Biochemist: A loop glutamate stands out at this site on the putative DNA-binding protein (MmcQ/YjbR family) from Butyricimonas faecihominis, with the starting antibody Fv gathered around it.

Target: MDIVELRELCLSFPHTTEEFPFDETTLVFKVFNKMFCCTDIMPFEWIAVKCDPDWAIELREKYPEITSAYHFNKKYWNGINMHGTLSDKFIEELIEHSYREVIQKLPKSFVKENFPEFSLTESNRGK

Starting Fv: VH: EVKLVESGGDLVKPGGSLKLSCAASGFTISKLVMSWVRQTPDKRLEWVATITAKNDLTYYPDSVKGRFTISRDNAKNTLYLQIDSLKSEDTAIYFCARLLPLQGFAYWGQGTSVTVSS VL: DIVMTQSPATLSVTPGDRVSLSCRASQTLSDLLHWYQQKSHESPRLLIKFASELESGIPSRFSGSGSGSDFTLSINSVEPEDVGVYYCQNDVFKPFTFGGGTKLEIK

Modelled complex:
């Protein structure tokens, strides 16, 4: 998965925006102004994604490509090496998980009103 | 006034070296992604170097890699391009430019001329 | 490297004409394609980013369209000050490459 594919996937999620809030090379994807994916675009080597805290520990133990996210809260954030052996499909799953983790922290009525299909059903993959 | 001013272009022989400078005024380059882009006599544009703000990582196309070195002096607010082992195909106008990620080369200097001729 | 092919090489027009300049990439760029204008004895200037977004201060007679590998720059009523060379540029970073340019002239 390259930066173009990452960008297309993240922007395919409802209510998602992109910006460079920290510096000129750190790209951040947000849903309702809440970050769910962060990466450097130059060079493109890693992504940081939010994760369920118990699963985050399991993933870091099982996969050498998955570590605590540098500069993020290590309880909730994993770093994923994009040049390892993880499949694009699995990386997409981890990104979708991050998006769902972020929207799950919103009030239930707000989620039901603004995310009726995506947040309550199986993931809707970008092209 | 925001300004980028290149200097150091000259007539040189093949195998020679030059150091180009780009002085910035009206803004600070220390936290910016800065690049060099050249225009050859046939009017083609070629990207030749980029330096990132984060960790001062440097990038070059294969045509100049190992011969060109981009650097900056933050105290002088100045970008540099060291160009070594010059070839006739390096004859061009060299522009410094500010790269905005995913948004292209948003601001350009006036250029400095390099001619490589025996 | 991604090859950027621009056509026509030269376009001679009368003020007020509507014109279109073509740019084709050797692989898909999504919308990571930018347009520049270079007037005689000047540096390039960014006109359009992301294939279709006008840069601040650029006249509304300029517009961009396309996605993937085929892109168009349009000027809906050419003015004499629009004379110059127009370049497209890929921003996918494999590496950054420019098209050969289209020269716009007034008859």
């Amino acid at each position: 998965m390259d930066i173009v594919e990452l960008r297309e996937l993240c922007l395919s999620f409802p209510h998602t925006t992109e910006e460079f809030p920290f510096d000129e090379t750190t790209l951040v994807f947000k849903v309702f102004n809440k970050m769910f994916c962060c990466t450097d675009i130059m060079p493109f080597e890693w992504i940081a994604v939010k994760c369920d805290p118990d699963w985050a520990i399991e993933l870091r133990e099982k996969y050498p490509e998955i570590t605590s996210a540098y500069h993020f809260n290590k309880k909730y954030w994993n770093g994923i090496n994009m040049h390892g052996t993880l499949s694009d499909k699995f990386i997409e799953e981890l990104i979708e998980h991050s998006y769902r983790e972020v929207i799950q922290k919103l009030p239930k009525s707000f989620v039901k009103e603004n995310f009726p299909e995506f947040s309550l059903t199986e993931s809707n993959r970008g092209k | 006034e925001v300004k980028l001013v290149e200097s150091g272009g000259d007539l040189v022989k093949p195998g020679g070296s030059l150091k180009l400078s780009c002085a910035a005024s009206g803004f600070t380059i220390s936290k910016l992604v800065m690049s060099w882009v050249r225009q050859t006599p046939d009017k083609r544009l070629e990207w030749v170097a980029t330096i990132t703000a984060k960790n001062d990582l440097t990038y070059y196309p294969d045509s100049v890699k190992g011969r060109f070195t981009i650097s900056r002096d933050n105290a002088k607010n100045t970008l540099y391009l060291q160009i070594d082992s010059l070839k006739s195909e390096d004859t061009a106008i060299y522009f410094c430019a500010r790269l905005l990620p995913l948004q292209g080369f948003a601001y350009w200097g006036q250029g400095t001329s390099v001619t490589v001729s025996s | 490297d991604i090859v950027m092919t621009q056509s026509p090489a030269t376009l001679s027009v009368t003020p007020g004409d509507r014109v279109s300049l073509s740019c084709r990439a050797s692989q898909t760029l999504s919308d990571l394609l930018h347009w520049y204008q270079q007037k005689s004895h000047e540096s390039p200037r960014l006109l359009i980013k992301f294939a279709s977004e006008l840069e601040s201060g650029i006249p509304s007679r300029f517009s961009g369209s396309g996605s993937g590998s085929d892109f168009t720059l349009s000027i809906n009523s050419v003015e004499p000050e629009d004379v110059g060379v127009y370049y497209c540029q890929n921003d996918v970073f494999k590496p950054f490459t420019f098209g050969g340019g289209t020269k716009l002239e007034i008859k």

Structural biologist: That is the target's E24, modelled as forming a salt bridge with heavy R98 and a hydrogen bond with the backbone of heavy V33. Every structure and effect here is computed, and nothing is measured. Numbering runs sequentially along each chain. Binder residues are labelled heavy or light, and all others are the target's.

Biochemist: Take heavy K54Y/L99R/L100Y with light F50R. Heavy K54 pairs with D40, heavy L99 and L100 graze E24, and light F50 rests on R7. Would ordering this give me a better binder?

Structural biologist: No, a far worse one is predicted, with no reliable pose. Losing the lysine's charge and putting an arginine near R7 are both plausible causes. The start remains the working design.

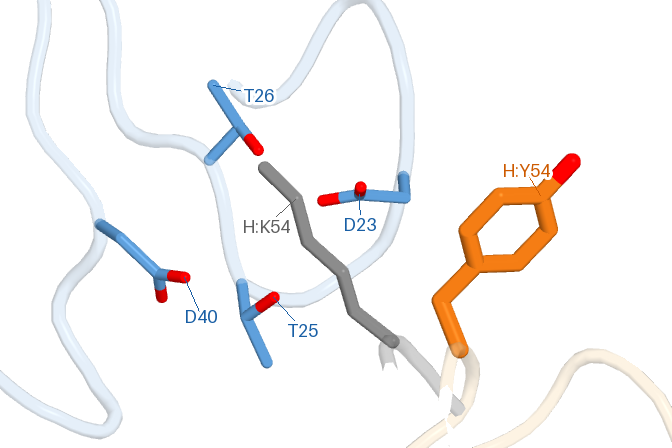
Heavy K54Y near target D23, T25, T26 and D40, with the old side chain gray, the new one orange and target residues blue. Each close-up shows one of several predicted models, with close polar atoms joined by dashes; the text counts only contacts that most of the models share.

Biochemist: Suppose we introduce heavy T52I/P101G. Heavy T52, in CDR-H2, brushes M42, and heavy P101, in CDR-H3, lies against E24 and I41. What happens to binding?

Structural biologist: Predicted binding increases, and this becomes the working design. The isoleucine packs against T25, while the glycine makes only faint contact. Heavy V33 now leans on E24 and light L32 on R7, though light F93 trades M42 for D2 and heavy L57 eases off P43. Added nonpolar surface or a freer loop could be responsible.

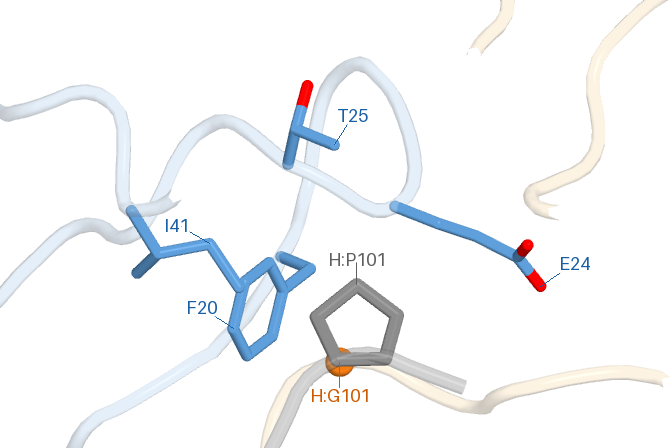
Heavy P101G beside target F20, E24, T25 and I41.

Biochemist: What if we go with heavy T50V/K54H/L57V/G101F? In the heavy chain, T50 skims M42, K54 pairs with D40, L57 skims P43, and G101 hardly reaches F20, E24 and I41.

Structural biologist: Binding gets weaker in the model. The phenylalanine covers F20, T25, I41 and M42, but neither valine holds a contact and the histidine loses the salt bridge. Those losses may outweigh the new packing.

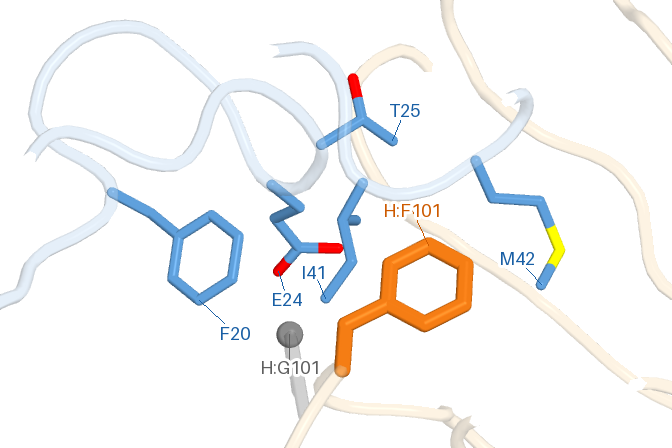
Heavy G101F among target F20, E24, T25, I41 and M42.

Biochemist: Heavy T50 sits at the edge of M42, and heavy I52 against T25. Is binding diminished in the heavy T50Y/I52W variant?

Structural biologist: Yes, greatly, by prediction, and no dependable pose emerges. Two large rings so close together may crowd CDR-H2 or the target.

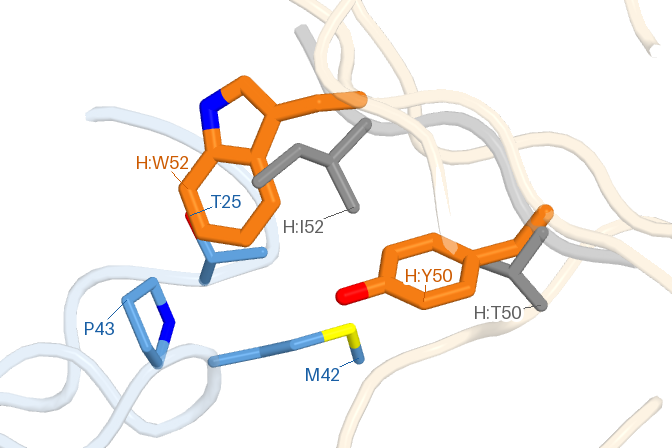
Heavy T50Y/I52W laid onto the earlier design's pose, near target T25, M42 and P43.

Biochemist: In CDR-L3, light D91 has no stable contact, light F93 lies on D2, I3 and V4, and light K94 and F96 meet M42. Is light D91G/F93Y/K94V/F96Y an upgrade?

Structural biologist: Yes, a predicted upgrade, and all four are carried forward. Light Y93 hydrogen-bonds to D2 while packing on D2 and V4, and light Y96 stays on M42. The valine only brushes M42, and the glycine has no steady partner. Tyrosine seems suited to a spot where an acid adjoins a hydrophobic residue, though the gain belongs to the whole set.

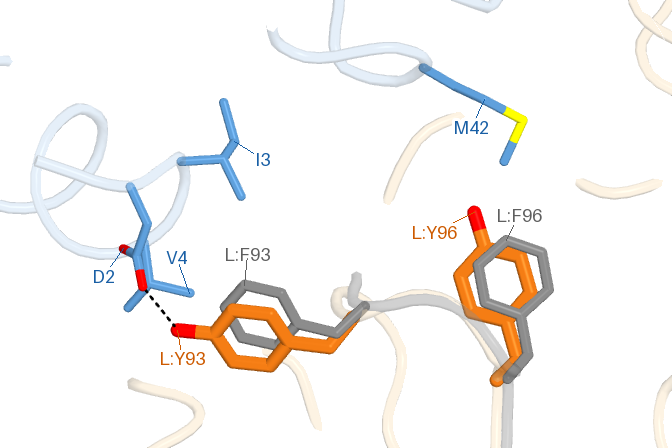
Light F93Y/F96Y with target D2, I3, V4 and M42.

Biochemist: Heavy L32, in CDR-H1, rests on E24. Heavy K54 now bridges D23 and D40 and hydrogen-bonds to T26. Would heavy L32P/K54R give me a better binder?

Structural biologist: No, an equivalent one is expected, so the working design stands. The proline scarcely meets E24, and the arginine keeps only the D40 bridge. That suggests either positive side chain can serve, and that the leucine's packing is dispensable.

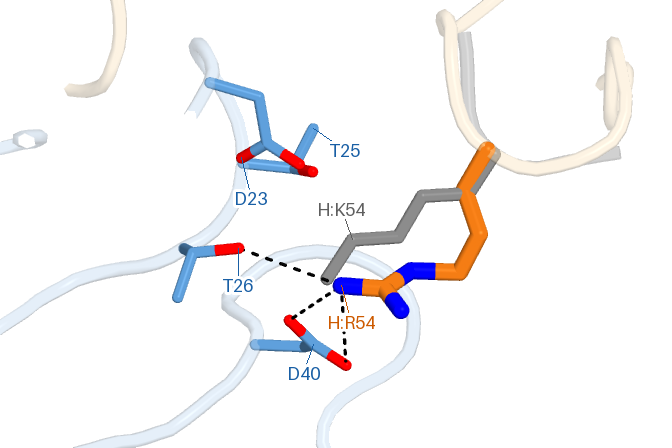
Heavy K54R near target D23, T25, T26 and D40.

Biochemist: Say we introduce heavy L100I with light V94A, where the old residues just graze E24 and M42, respectively. What happens?

Structural biologist: Computed binding decreases. The isoleucine still grazes E24, and the alanine loses touch with M42. Such small contact changes hardly explain it; these residues may help shape their loops.

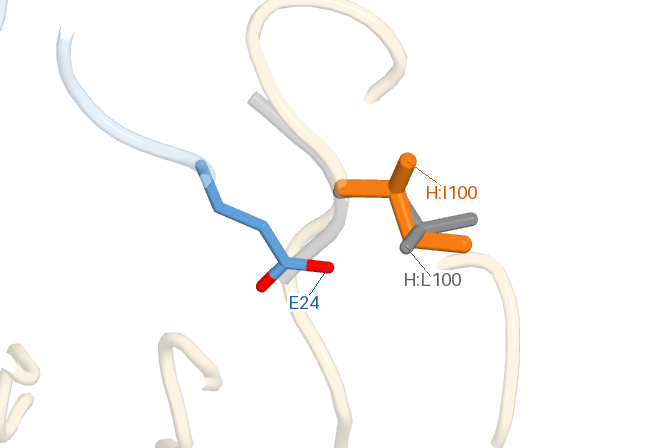
Heavy L100I next to target E24.

Biochemist: And if we go with heavy L32V/L102V? The first leucine packs against E24, the second against F20 and I41.

Structural biologist: Predicted binding gets much weaker. Both valines keep those partners, while heavy V33 loses its packing on E24 and heavy Y59 gains P43. The contacts don't account for so large a drop, though shorter, beta-branched side chains might fit less snugly.

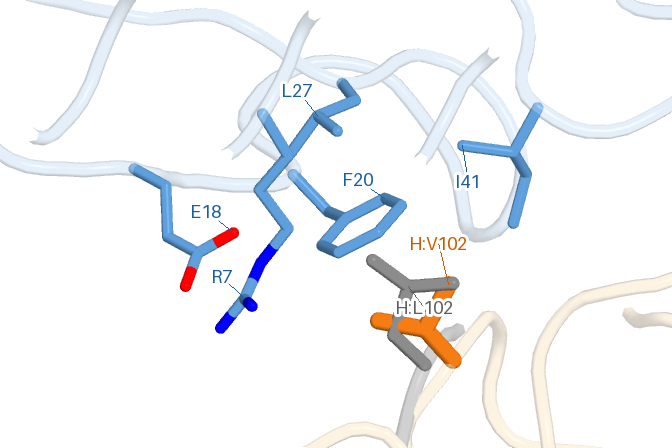
Heavy L102V with target R7, E18, F20, L27 and I41.

Biochemist: Heavy R98 pairs with E24, and light S30, in CDR-L1, hydrogen-bonds to E8 on a helix. Is binding diminished by heavy R98Y with light S30D?

Structural biologist: Yes, sharply diminished in the model. The tyrosine finds no lasting contact, and E24's backbone hydrogen bond shifts from heavy V33 to heavy G101. The aspartate pairs with R7 but sits close to E8. Repulsion there and the lost E24 bridge could both contribute.

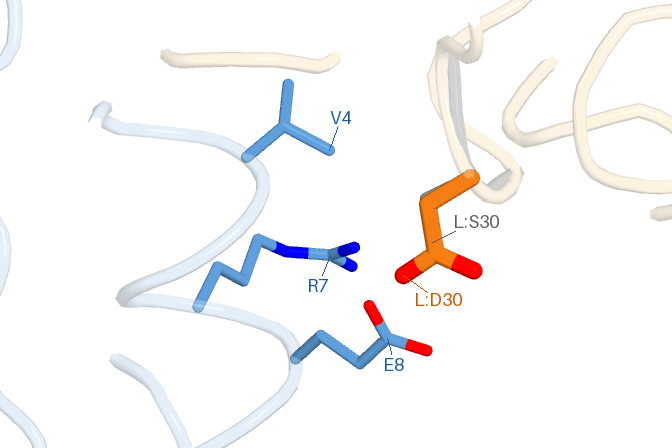
Light S30D facing target V4, R7 and E8.

Biochemist: Heavy G101 is just within reach of F20, E24 and I41, and light L32 lies along R7. Is heavy G101M with light L32E an upgrade?

Structural biologist: No, a large predicted downgrade. The methionine packs against F20, I41 and M42, and the glutamate adds a salt bridge to R7. Both look favorable, so the contacts leave this unexplained. Partly burying a new charge may cost more than the bridge returns.

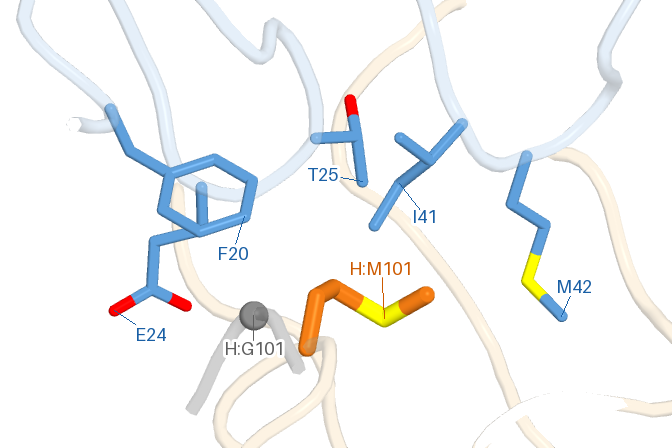
Heavy G101M among target F20, E24, T25, I41 and M42.

Biochemist: In the heavy chain, L32 and R98 engage E24, Y59 covers M42, and G101 makes only glancing contacts. Would ordering heavy L32H/Y59L/R98K/G101V give me a better binder?

Structural biologist: No, they are predicted to be about equal, and we keep the working design. The histidine hydrogen-bonds to E24 and the valine packs on I41 and M42. However, the lysine loses the salt bridge, the leucine hardly reaches M42, and heavy I52 leaves T25. Gains and losses perhaps cancel.

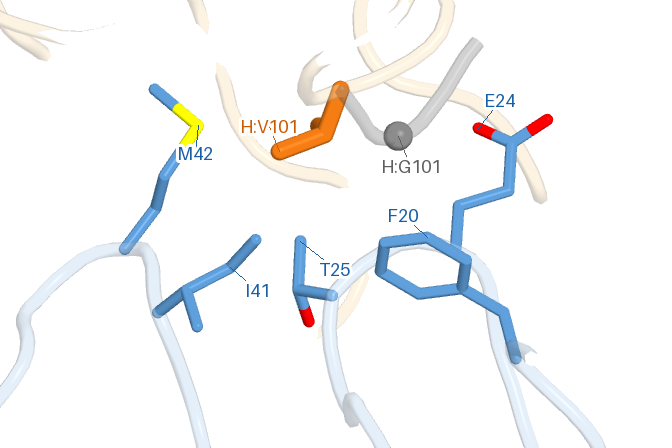
Heavy G101V among target F20, E24, T25, I41 and M42.

Biochemist: Suppose we introduce heavy L100Y with light S30K. The leucine skims E24, and the serine hydrogen-bonds to E8. What happens to binding?

Structural biologist: It is expected to decrease steeply. The lysine pairs with E8 and packs on V4, while the tyrosine has no steady contact. Nearby R7 might disfavor the lysine, or the tyrosine might distort CDR-H3; every variant replacing heavy L100 so far fares worse.

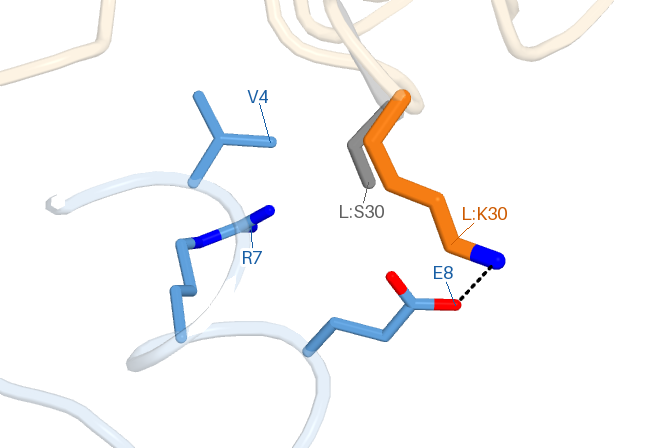
Light S30K facing target V4, R7 and E8.

Biochemist: What if we go with heavy L32S/G101L, where the leucine rests on E24 and the glycine skirts F20, E24 and I41?

Structural biologist: Predicted binding improves, giving a new working design. The serine only brushes E24 and heavy V33 loses its packing there, but heavy L101 contacts F20, T25, I41 and M42. Filling that largely hydrophobic patch probably helps. Still, phenylalanine reaches the same residues in a weaker variant, so shape or the accompanying replacements must matter too.

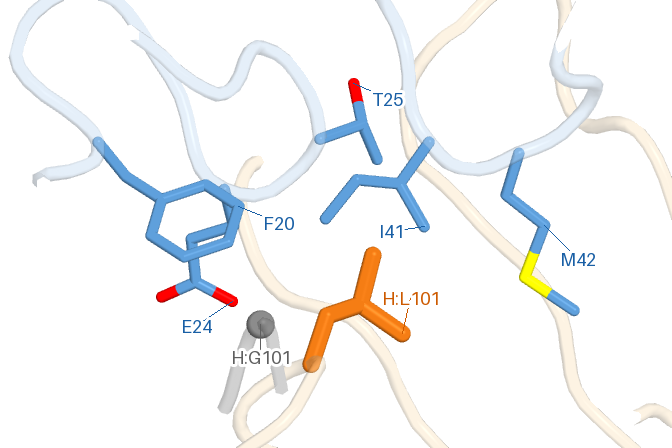
Heavy G101L among target F20, E24, T25, I41 and M42.

Biochemist: Heavy K31 and S32 graze E24, heavy Y59 covers M42, and light F50 now just touches R7. Is binding diminished by heavy K31F/S32V/Y59R with light F50H?

Structural biologist: Yes, the model has it diminished. The valine packs on E24, but the other three make only faint contacts. Heavy L101 and L102 come off F20, and light Y96 off M42, suggesting that the hydrophobic center loosens.

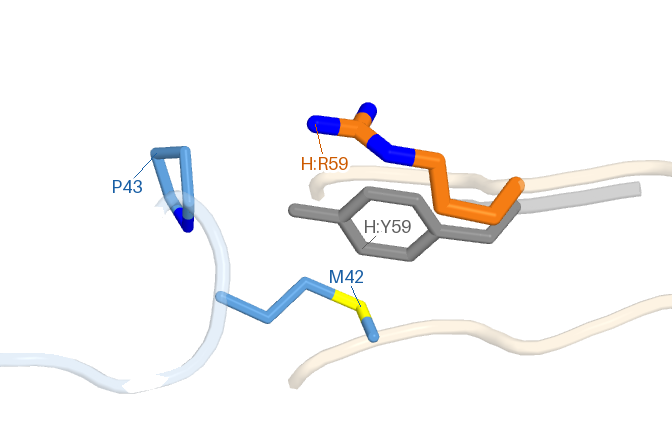
Heavy Y59R near target M42 and P43.

Biochemist: Heavy S32 lightly touches E24, and light S30 hydrogen-bonds to E8. Is heavy S32F with light S30F an upgrade?

Structural biologist: No, a predicted downgrade. The heavy-chain ring hardly meets E24, and the light-chain ring packs on E8 without a hydrogen bond. Heavy K54 gains a bridge to D23, but heavy R98 loses E24, heavy I52 loses T25, and heavy L101 loses F20. The added bulk may shift the Fv.

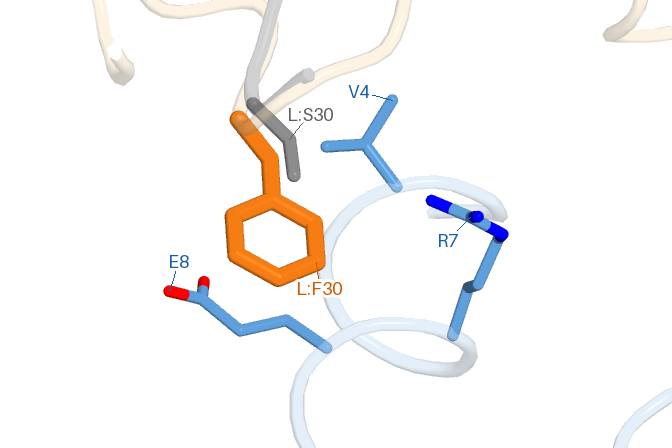
Light S30F facing target V4, R7 and E8.

Biochemist: Which design comes out best?

Structural biologist: The one carrying heavy L32S/T52I/P101L and light D91G/F93Y/K94V/F96Y. It is predicted to bind far better than the start, with a confidently modelled interface.

Final Fv: VH: EVKLVESGGDLVKPGGSLKLSCAASGFTISKSVMSWVRQTPDKRLEWVATIIAKNDLTYYPDSVKGRFTISRDNAKNTLYLQIDSLKSEDTAIYFCARLLLLQGFAYWGQGTSVTVSS VL: DIVMTQSPATLSVTPGDRVSLSCRASQTLSDLLHWYQQKSHESPRLLIKFASELESGIPSRFSGSGSGSDFTLSINSVEPEDVGVYYCQNGVYVPYTFGGGTKLEIK

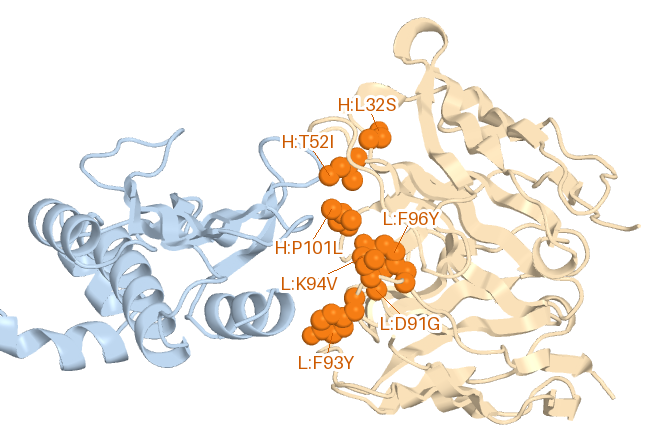
The final complex, with the target pale blue, the binder pale orange and side chains differing from the start as orange spheres.

Biochemist: So what does this target want from a binder?

Structural biologist: The predictions favor a hydrophobic center ringed by matched polar contacts. Heavy I52, L101 and L102 supply aliphatic packing across F20, T25, L27, I41 and M42, while the rings of heavy Y59 and light Y96 meet M42. Around them, heavy R98 and the heavy V33 backbone hold E24, and a positive side chain at heavy 54 pairs with D40. At the target's N-terminal end, light S30 hydrogen-bonds to E8, light D31 and L32 engage R7, light V92 covers V4, and light Y93 bonds to D2.

They disfavor variants with large rings at heavy 50 and 52, charge or bulk at light 30, an acid at light 32, no positive charge at heavy 54, or replacements of heavy L100 and L102. Each of those comes bundled with other replacements, so the individual blame is an inference.